The target is a KTSC domain-containing protein from Burkholderiaceae.

Target sequence: MSKITEAEFSDAAKNNAIKHASVVRTDKGYLFVVELSWKEGLHTLYTFRNEPRTWASLDRMMNYFEKHDLNVSVITLQWKPKS

Starting antibody Fv, with each chain numbered sequentially: VH: EVQLVESGGGLVQPGGSLRLSCAASGFTFSDEDMNWVRQAPGKGLEWVGEIRNIYLDYTTHYAESVKGRFTISRDDSKNSLYLQMNSLKTEDTAVYYCARLIATAVGGGFEPKSRLPWGQGTTVTVSS VL: DIVMTQTPLSLSVTPGQPASISCKSSQSLLQYNGHYSLNWVLQKPGQSPQRLIYYLSKRDSGVPDRFSGSGSGTDFTLKISRVEAEDVGVYYCMQRLNGYTFGQGTKLEIK

Computed backbone of the complex, before any changes:
């Protein structure tokens, strides 16, 4: 899985260059994965410290998307059951 | 090494059905979009359809020529891609390839290290 | 539905000479940030197809640098600077902007 930085994400979101967006539930919180219009493959949002950006709650995640003007019609949620 | 191996081709009468399989190895199958592409004898390549990866909720899209007759599915636990072909017509006669047309996931953040090889194909012949 | 049209459909080249294949799309393939959703695929005799070029000009791993892709808008070109015997086969352009569509193919032969 390739990476996207917060700066790249912010620019892509503002320019409507995100084709698809997915939220992935993990044991460590929620991850954000995007398909971009100009790069091949899926990209996970990373922090400036080079680790996957995680959220503890969907509400905080949604606030982040609003702050960055994310404009997609659908965001999918990949819910992995406990094994 | 990346490998894709198609199977299930054969001779079938018009109106019949076949199910093709593709066994994948050498990459994280669940992270990749998968495609079927066909080539009629002596003709060019024709895209049949795609199935998206787990992050894109396995959505499918089809060429107009097969829509409603063909169904693409996958089983990520078996690293397998399937093509169910119903109501077959003589114009469906072709070699059917299993392929990644784009690299949806790339290790290490590099562009793909391999050429995205296709399978060798399986031959479907639809004739009376 | 984006139609891809290749010219020529057949090409005979003396080894060591250049080759050029044209591909036209029925609409612009331009995407965000100046990128183009245009790929090139080669099918060598008796082999399954393999991708050569993606996003207009990026060579896949192991593709020799004598292959180059270029273009803009609706007009695209694959060039081979010095044709070798191993380059024979059928070359297809492919768009990925809306679904997937292949051109008709250009058969490259050695004379």

All structures and effects on binding described here are computational predictions, not measurements.

## Round 1

Light-chain N33W ranks lower than the starting design, which remains the parent. The original asparagine, in CDR-L1, only grazes target W38. A tryptophan could in principle stack against that ring, but the variant has no reliably predicted binding mode. The bulky indole may be hard to accommodate at this edge of the site.

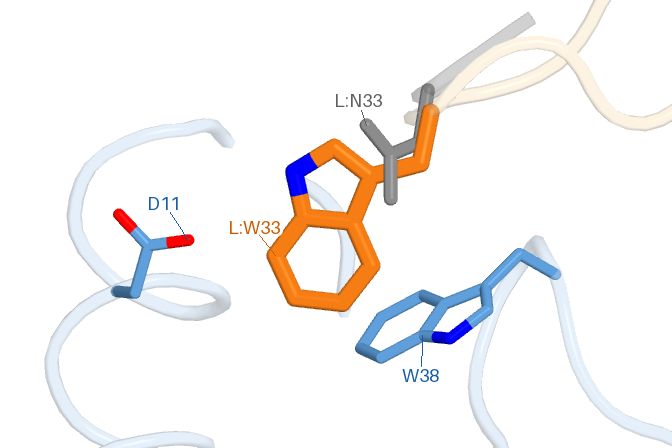
Light-chain N33W with target D11 and W38, showing the old side chain in gray, the new one in orange and target residues in blue. Only one of the repeated predictions is pictured each time, with dashes for its possible hydrogen bonds; the discussion ignores those that don't recur across predictions.

## Round 2

Heavy-chain D31R/G109N also ranks lower and is dropped. In the parent, D31 in CDR-H1 makes no consistent contact, and G109 in CDR-H3 just brushes target S2. The variant cannot be placed on the target with confidence, and such marginal contacts do not explain why.

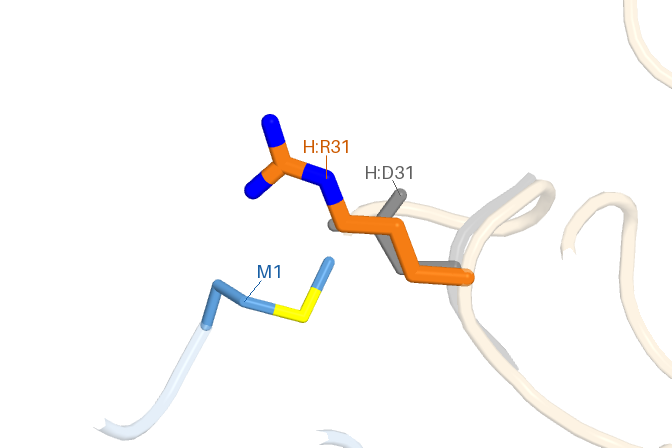
Heavy-chain D31R with target M1, the variant superimposed on the parent's pose.

## Round 3

With light-chain N33K, the design ranks higher and becomes the parent. Where asparagine only skimmed target W38, the longer, positively charged lysine forms a salt bridge with D11 on a target helix. Light-chain Q31 and Y54 also come to rest against target S37 and E40, respectively, while heavy-chain T104 loses its packing against target G41. The contrast with tryptophan suggests that charge and flexibility suit this position better than aromatic bulk.

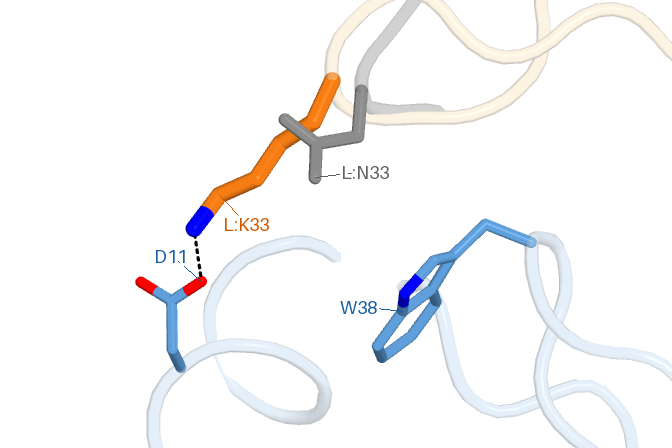
Light-chain N33K with target D11 and W38.

## Round 4

Heavy-chain R52T/light-chain Y54N ranks far lower than the parent. Threonine cannot keep the salt bridge from R52, in CDR-H2, to target E35, and asparagine removes the framework ring that lay against target E40. No dependable complex is predicted. Both mutations take a partner away from a target glutamate, and their effects cannot be separated here.

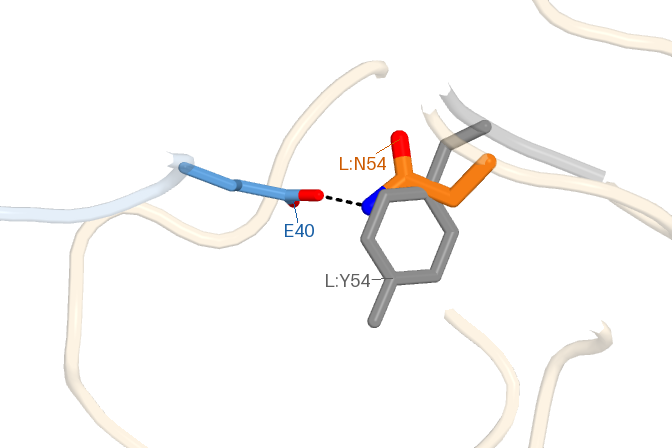
Light-chain Y54N with target E40.

## Round 5

Combining heavy-chain R52E/light-chain H35K likewise gives a far lower rank. The first mutation puts a negative charge where arginine paired with target E35, probably turning attraction into repulsion. The second replaces a CDR-L1 ring that sits against target W38 with a flexible, charged side chain. The variant's position on the target is uncertain, and either change could contribute.

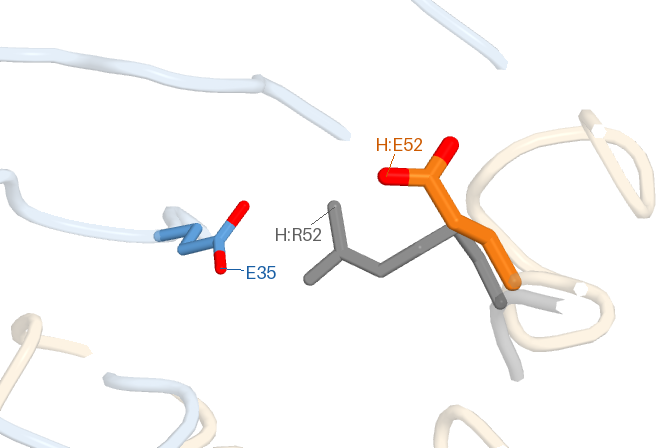
Heavy-chain R52E with target E35, the variant overlaid on the parent's pose.

## Round 6

Light-chain Y32F/K33N ranks far below the parent. Y32, in CDR-L1, hydrogen-bonds to target D11 and nestles against target N15, A17 and W38. Phenylalanine keeps the ring but lacks the hydroxyl, while the return to asparagine gives up the salt bridge to D11. No convincing pose emerges, plausibly because this aspartate loses its polar partners together. The cost of the hydroxyl alone is unknown.

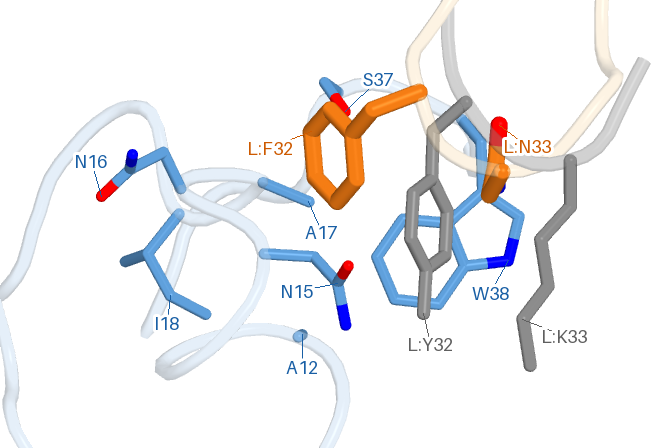
Light-chain Y32F/K33N, overlaid on the parent's pose, with target A12, N15, N16, A17, I18, S37 and W38.

## Round 7

Heavy-chain I54M leaves the rank essentially unchanged, and the parent is kept. The CDR-H2 isoleucine lies at the fringe of target Q78 and K80. With methionine, a hydrogen bond involving the backbone forms to Q78, but isoleucine made such a bond in the starting design, so the new side chain appears to add little.

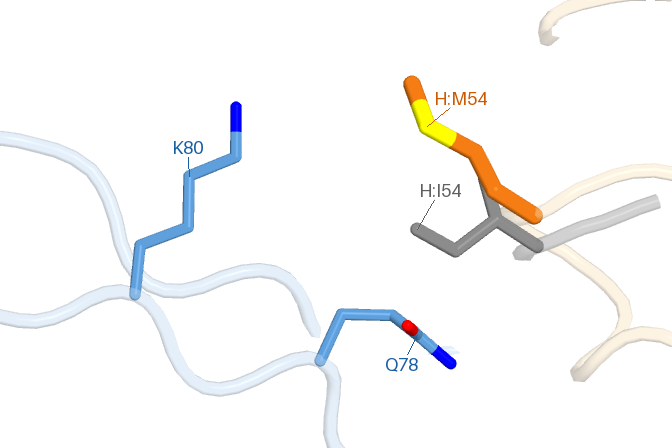
Heavy-chain I54M with target Q78 and K80.

## Round 8

On its own, heavy-chain R52L ranks far lower. Leucine offers hydrophobic bulk but no charge to pair with target E35, and the prediction no longer settles on a clear complex. This single mutation shows the importance of the arginine, most likely through its salt bridge. Its loss could have been enough to account for rounds 4 and 5.

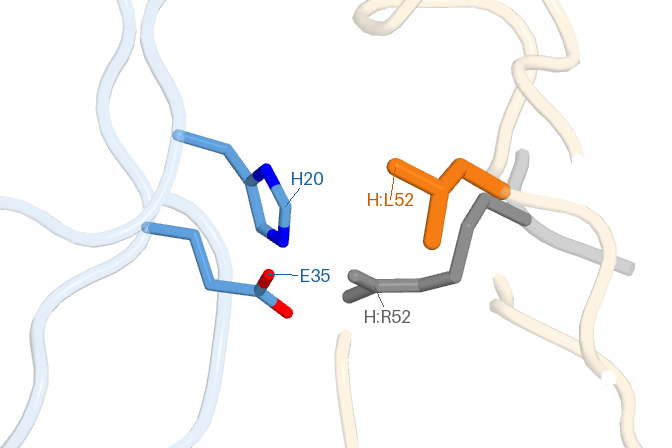
Heavy-chain R52L with target H20 and E35.

## Round 9

The pair heavy-chain T104S/light-chain Y32D ranks far lower than the parent. T104, in CDR-H3, has only glancing contact with target G41 and L42, and serine removes just a methyl group. Y32D is more drastic, taking the ring away from target N15, A17 and W38 and placing an acid where tyrosine bonded to target D11. It is the likelier cause, although the mutations are not separated and the variant has no trustworthy pose.

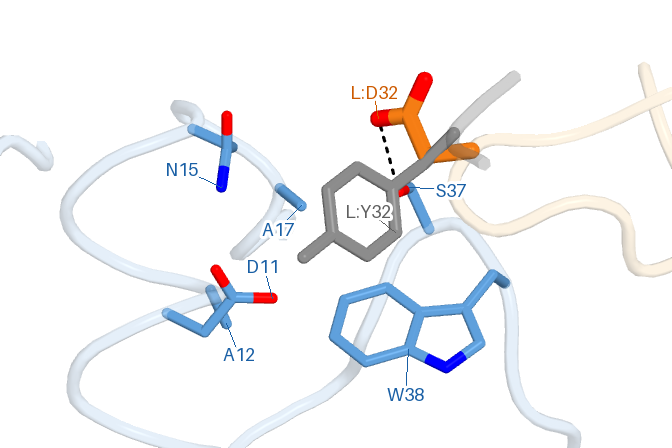
Light-chain Y32D with target D11, A12, N15, A17, S37 and W38.

## Round 10

Heavy-chain G109W ranks about level with the parent and is not carried forward. This CDR-H3 glycine has no persistent contact in the parent, and tryptophan merely brushes target M1. The position seems to have room for a large side chain but little surface for it to bury.

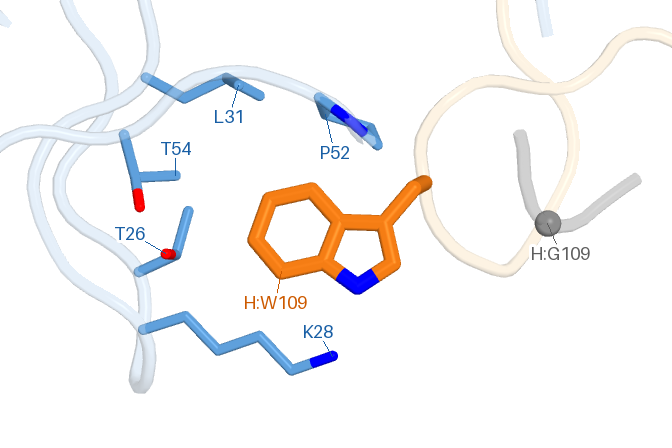
Heavy-chain G109W with target T26, K28, L31, P52 and T54, the parent superimposed on the variant's pose.

## Round 11

After heavy-chain I54L/light-chain Y55V, the rank is about the same, so the parent stays. Leucine packs against target K80, which isoleucine scarcely reached. In CDR-L2, valine keeps only a trace of contact with target W38, where tyrosine covered W38, K39 and E40. Elsewhere, heavy-chain Y55 gains contact with target V33, heavy-chain D33 is no longer near the like-charged target E35, and light-chain Q31 loses its packing with target S37. These gains and losses may offset each other.

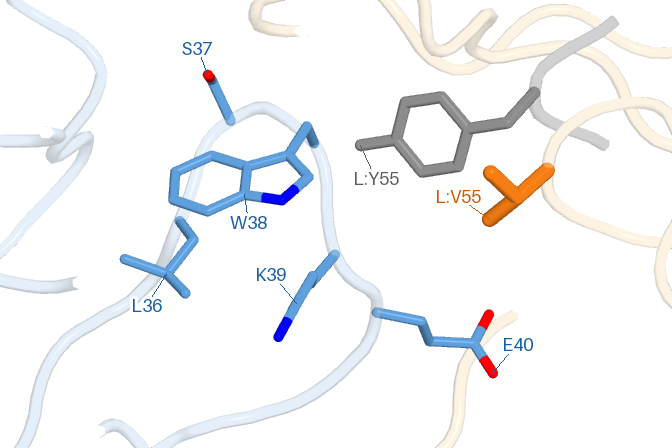
Light-chain Y55V with target L36, S37, W38, K39 and E40.

## Round 12

Heavy-chain D57G/A103R ranks higher, and both mutations are carried forward. In CDR-H3, arginine keeps alanine's main-chain hydrogen bond with target G41 and adds packing and a backbone hydrogen bond with target E40. A long, positive side chain suits this acidic spot, although no salt bridge is seen. Position 57, in CDR-H2, has no stable target contact before or after. Glycine there could still act through loop flexibility or the removal of a negative charge, so neither mutation can be credited alone.

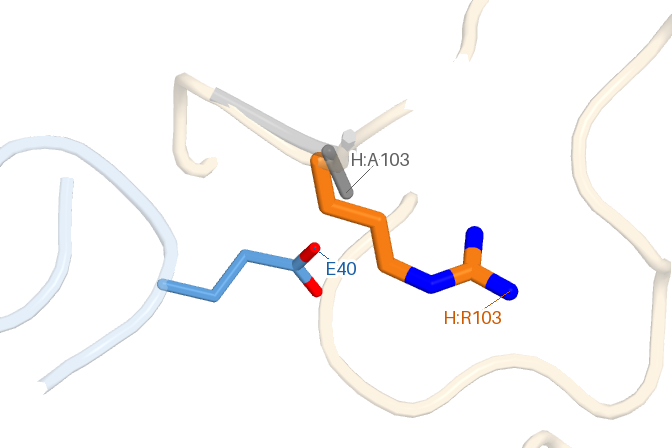
Heavy-chain A103R with target E40.

## Round 13

Heavy-chain L56D/light-chain Y54D falls far below the new parent in rank. L56, in CDR-H2, lies against target H20 and L42, and light-chain Y54 against target E40. The variant yields no reliable arrangement to inspect. One aspartate would probably be costly to bury beside a leucine, while the other would face a like charge.

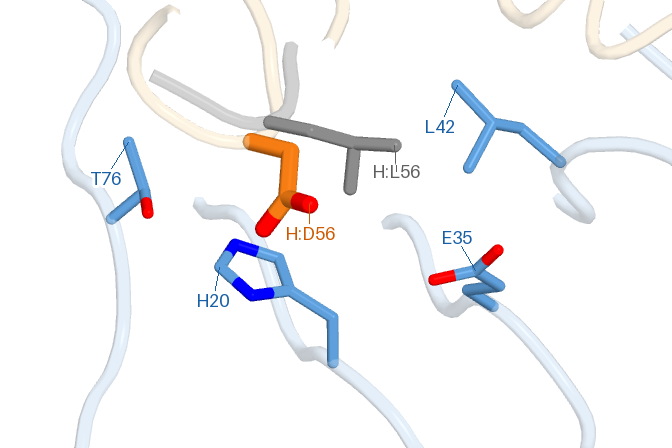
Heavy-chain L56D, overlaid on the parent's pose, with target H20, E35, L42 and T76.

## Round 14

The heavy-chain Y55T/T104M variant ranks higher and takes over as parent. In CDR-H2, threonine gives up tyrosine's packing against target M1 and V24 but keeps the contact with L42 and the backbone hydrogen bond to S22. It adds packing with target V33, a backbone hydrogen bond to T76 and a hydrogen bond to Q78. Its methyl and hydroxyl groups seem well matched to this partly polar strand surface.

In CDR-H3, methionine retains the main-chain pairing with target L42 and extends over target E35, G41 and L42. Nearby, heavy-chain V106 gains a main-chain hydrogen bond with target S2. Both mutated positions acquire contacts, so their shares of the improvement are unresolved.

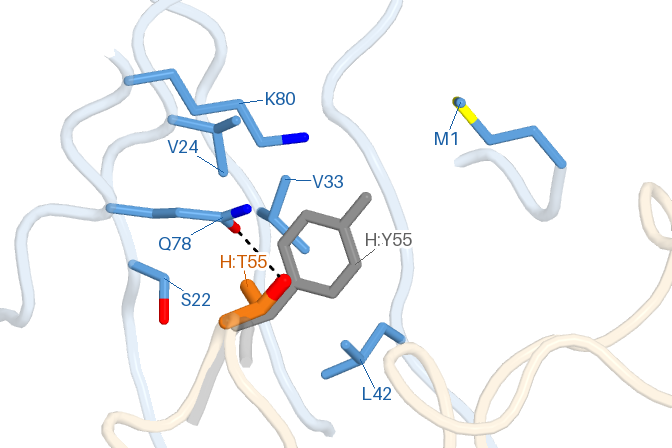
Heavy-chain Y55T with target M1, S22, V24, V33, L42, Q78 and K80.

## Round 15

Heavy-chain R52H lowers the rank and is not kept. Histidine leans against target H20 instead of forming the salt bridge with E35. Heavy-chain M104 also loses its packing against target G41, and heavy-chain V106 its main-chain bond with target S2. A shorter, mostly neutral ring apparently cannot replace arginine's reach and charge.

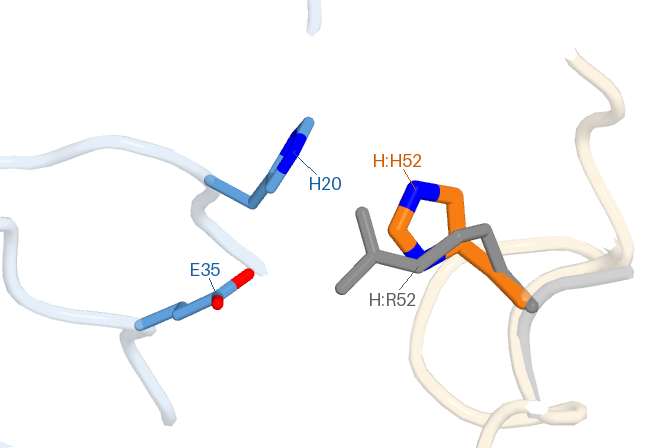
Heavy-chain R52H with target H20 and E35.

## Round 16

With heavy-chain I54E/T55S, the design ranks far lower. In this parent, isoleucine packs against target Q78, whereas glutamate only skirts Q78 and K80. Serine keeps the backbone hydrogen bond to target S22 but loses the bonds to T76 and Q78 and the packing with V33 and L42. Light-chain Y32 gains packing with target D11, while heavy-chain M104 loses it with target G41. Threonine's methyl group may help seat the loop, but the new charge beside it could also be responsible.

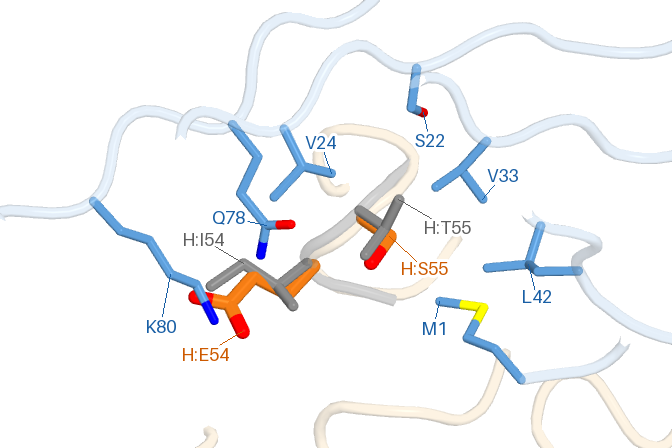
Heavy-chain I54E/T55S with target M1, S22, V24, V33, L42, Q78 and K80.

## Round 17

Heavy-chain R103Y/light-chain Y32R ranks far lower, leaving the parent in place. Tyrosine at 103 keeps the main-chain bond with target G41 but not the contacts with E40. Arginine at 32 lies against target N16, abandoning D11, N15, A17 and W38, and forms no salt bridge with D11 despite its charge. Also lost are the packing of heavy-chain T55 with target V33, the main-chain bond of heavy-chain V106 with target S2, and a hydrogen bond from light-chain Y55 to the backbone of target S37. Either mutation might cause this wider loosening.

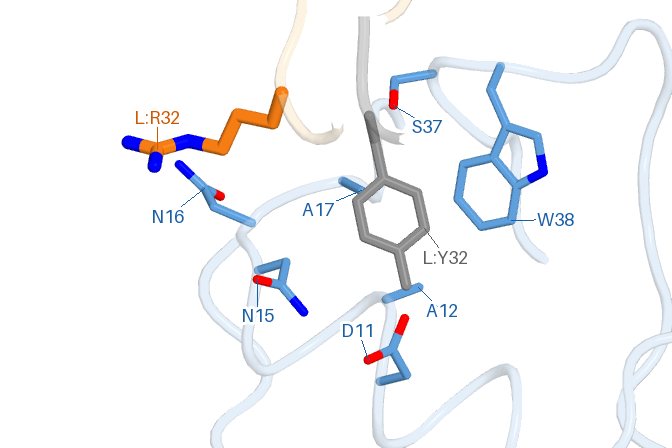
Light-chain Y32R with target D11, A12, N15, N16, A17, S37 and W38.

## The resulting design

The best design is the round 14 variant, which ranks far higher than the start and has a confidently predicted interface. It carries light-chain N33K and heavy-chain Y55T/D57G/A103R/T104M.

Its sequence: VH: EVQLVESGGGLVQPGGSLRLSCAASGFTFSDEDMNWVRQAPGKGLEWVGEIRNITLGYTTHYAESVKGRFTISRDDSKNSLYLQMNSLKTEDTAVYYCARLIRMAVGGGFEPKSRLPWGQGTTVTVSS VL: DIVMTQTPLSLSVTPGQPASISCKSSQSLLQYKGHYSLNWVLQKPGQSPQRLIYYLSKRDSGVPDRFSGSGSGTDFTLKISRVEAEDVGVYYCMQRLNGYTFGQGTKLEIK

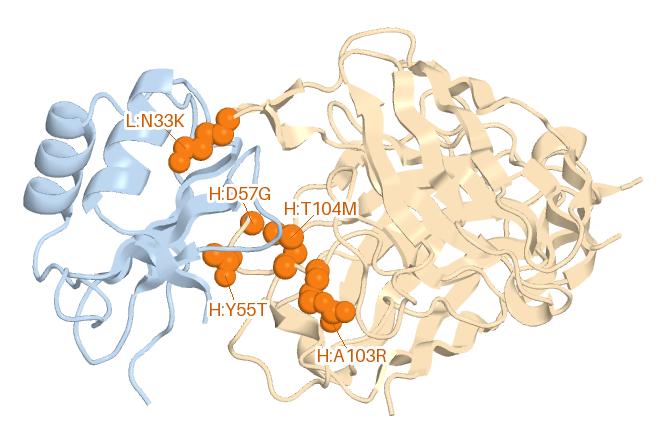
The whole final complex, with the target in pale blue, the binder in pale orange and side chains that differ from the start as orange spheres.

## What the target favors

The predictions favor positive side chains facing the target's acids. Heavy-chain R52, paired with target E35, has the clearest support, since even single replacements rank lower. Light-chain R96 and R51 form salt bridges with target E35 and E40, respectively, but are never varied. Lysine is preferred at light-chain 33, although its salt bridge to target D11 is not among the final contacts.

Around these charges, the predictions favor close packing supported by hydrogen bonds, with the caveat that the evidence comes from paired mutations. Light-chain Y32 offers a ring to target N15, A17 and W38 and a hydroxyl to D11. Compact heavy-chain T55 and hydrophobic L56 cover the target's strands and L42, while long heavy-chain R103 and M104 follow the target loop from E40 to L42 and pair with its backbone.

The changes to avoid are replacing heavy-chain R52 or light-chain Y32, putting tryptophan at light-chain 33, and introducing acids at the interface, as every variant with such an acid ranks far lower. Methionine at heavy-chain 54 and tryptophan at heavy-chain 109 are tolerated but bring no predicted gain in binding.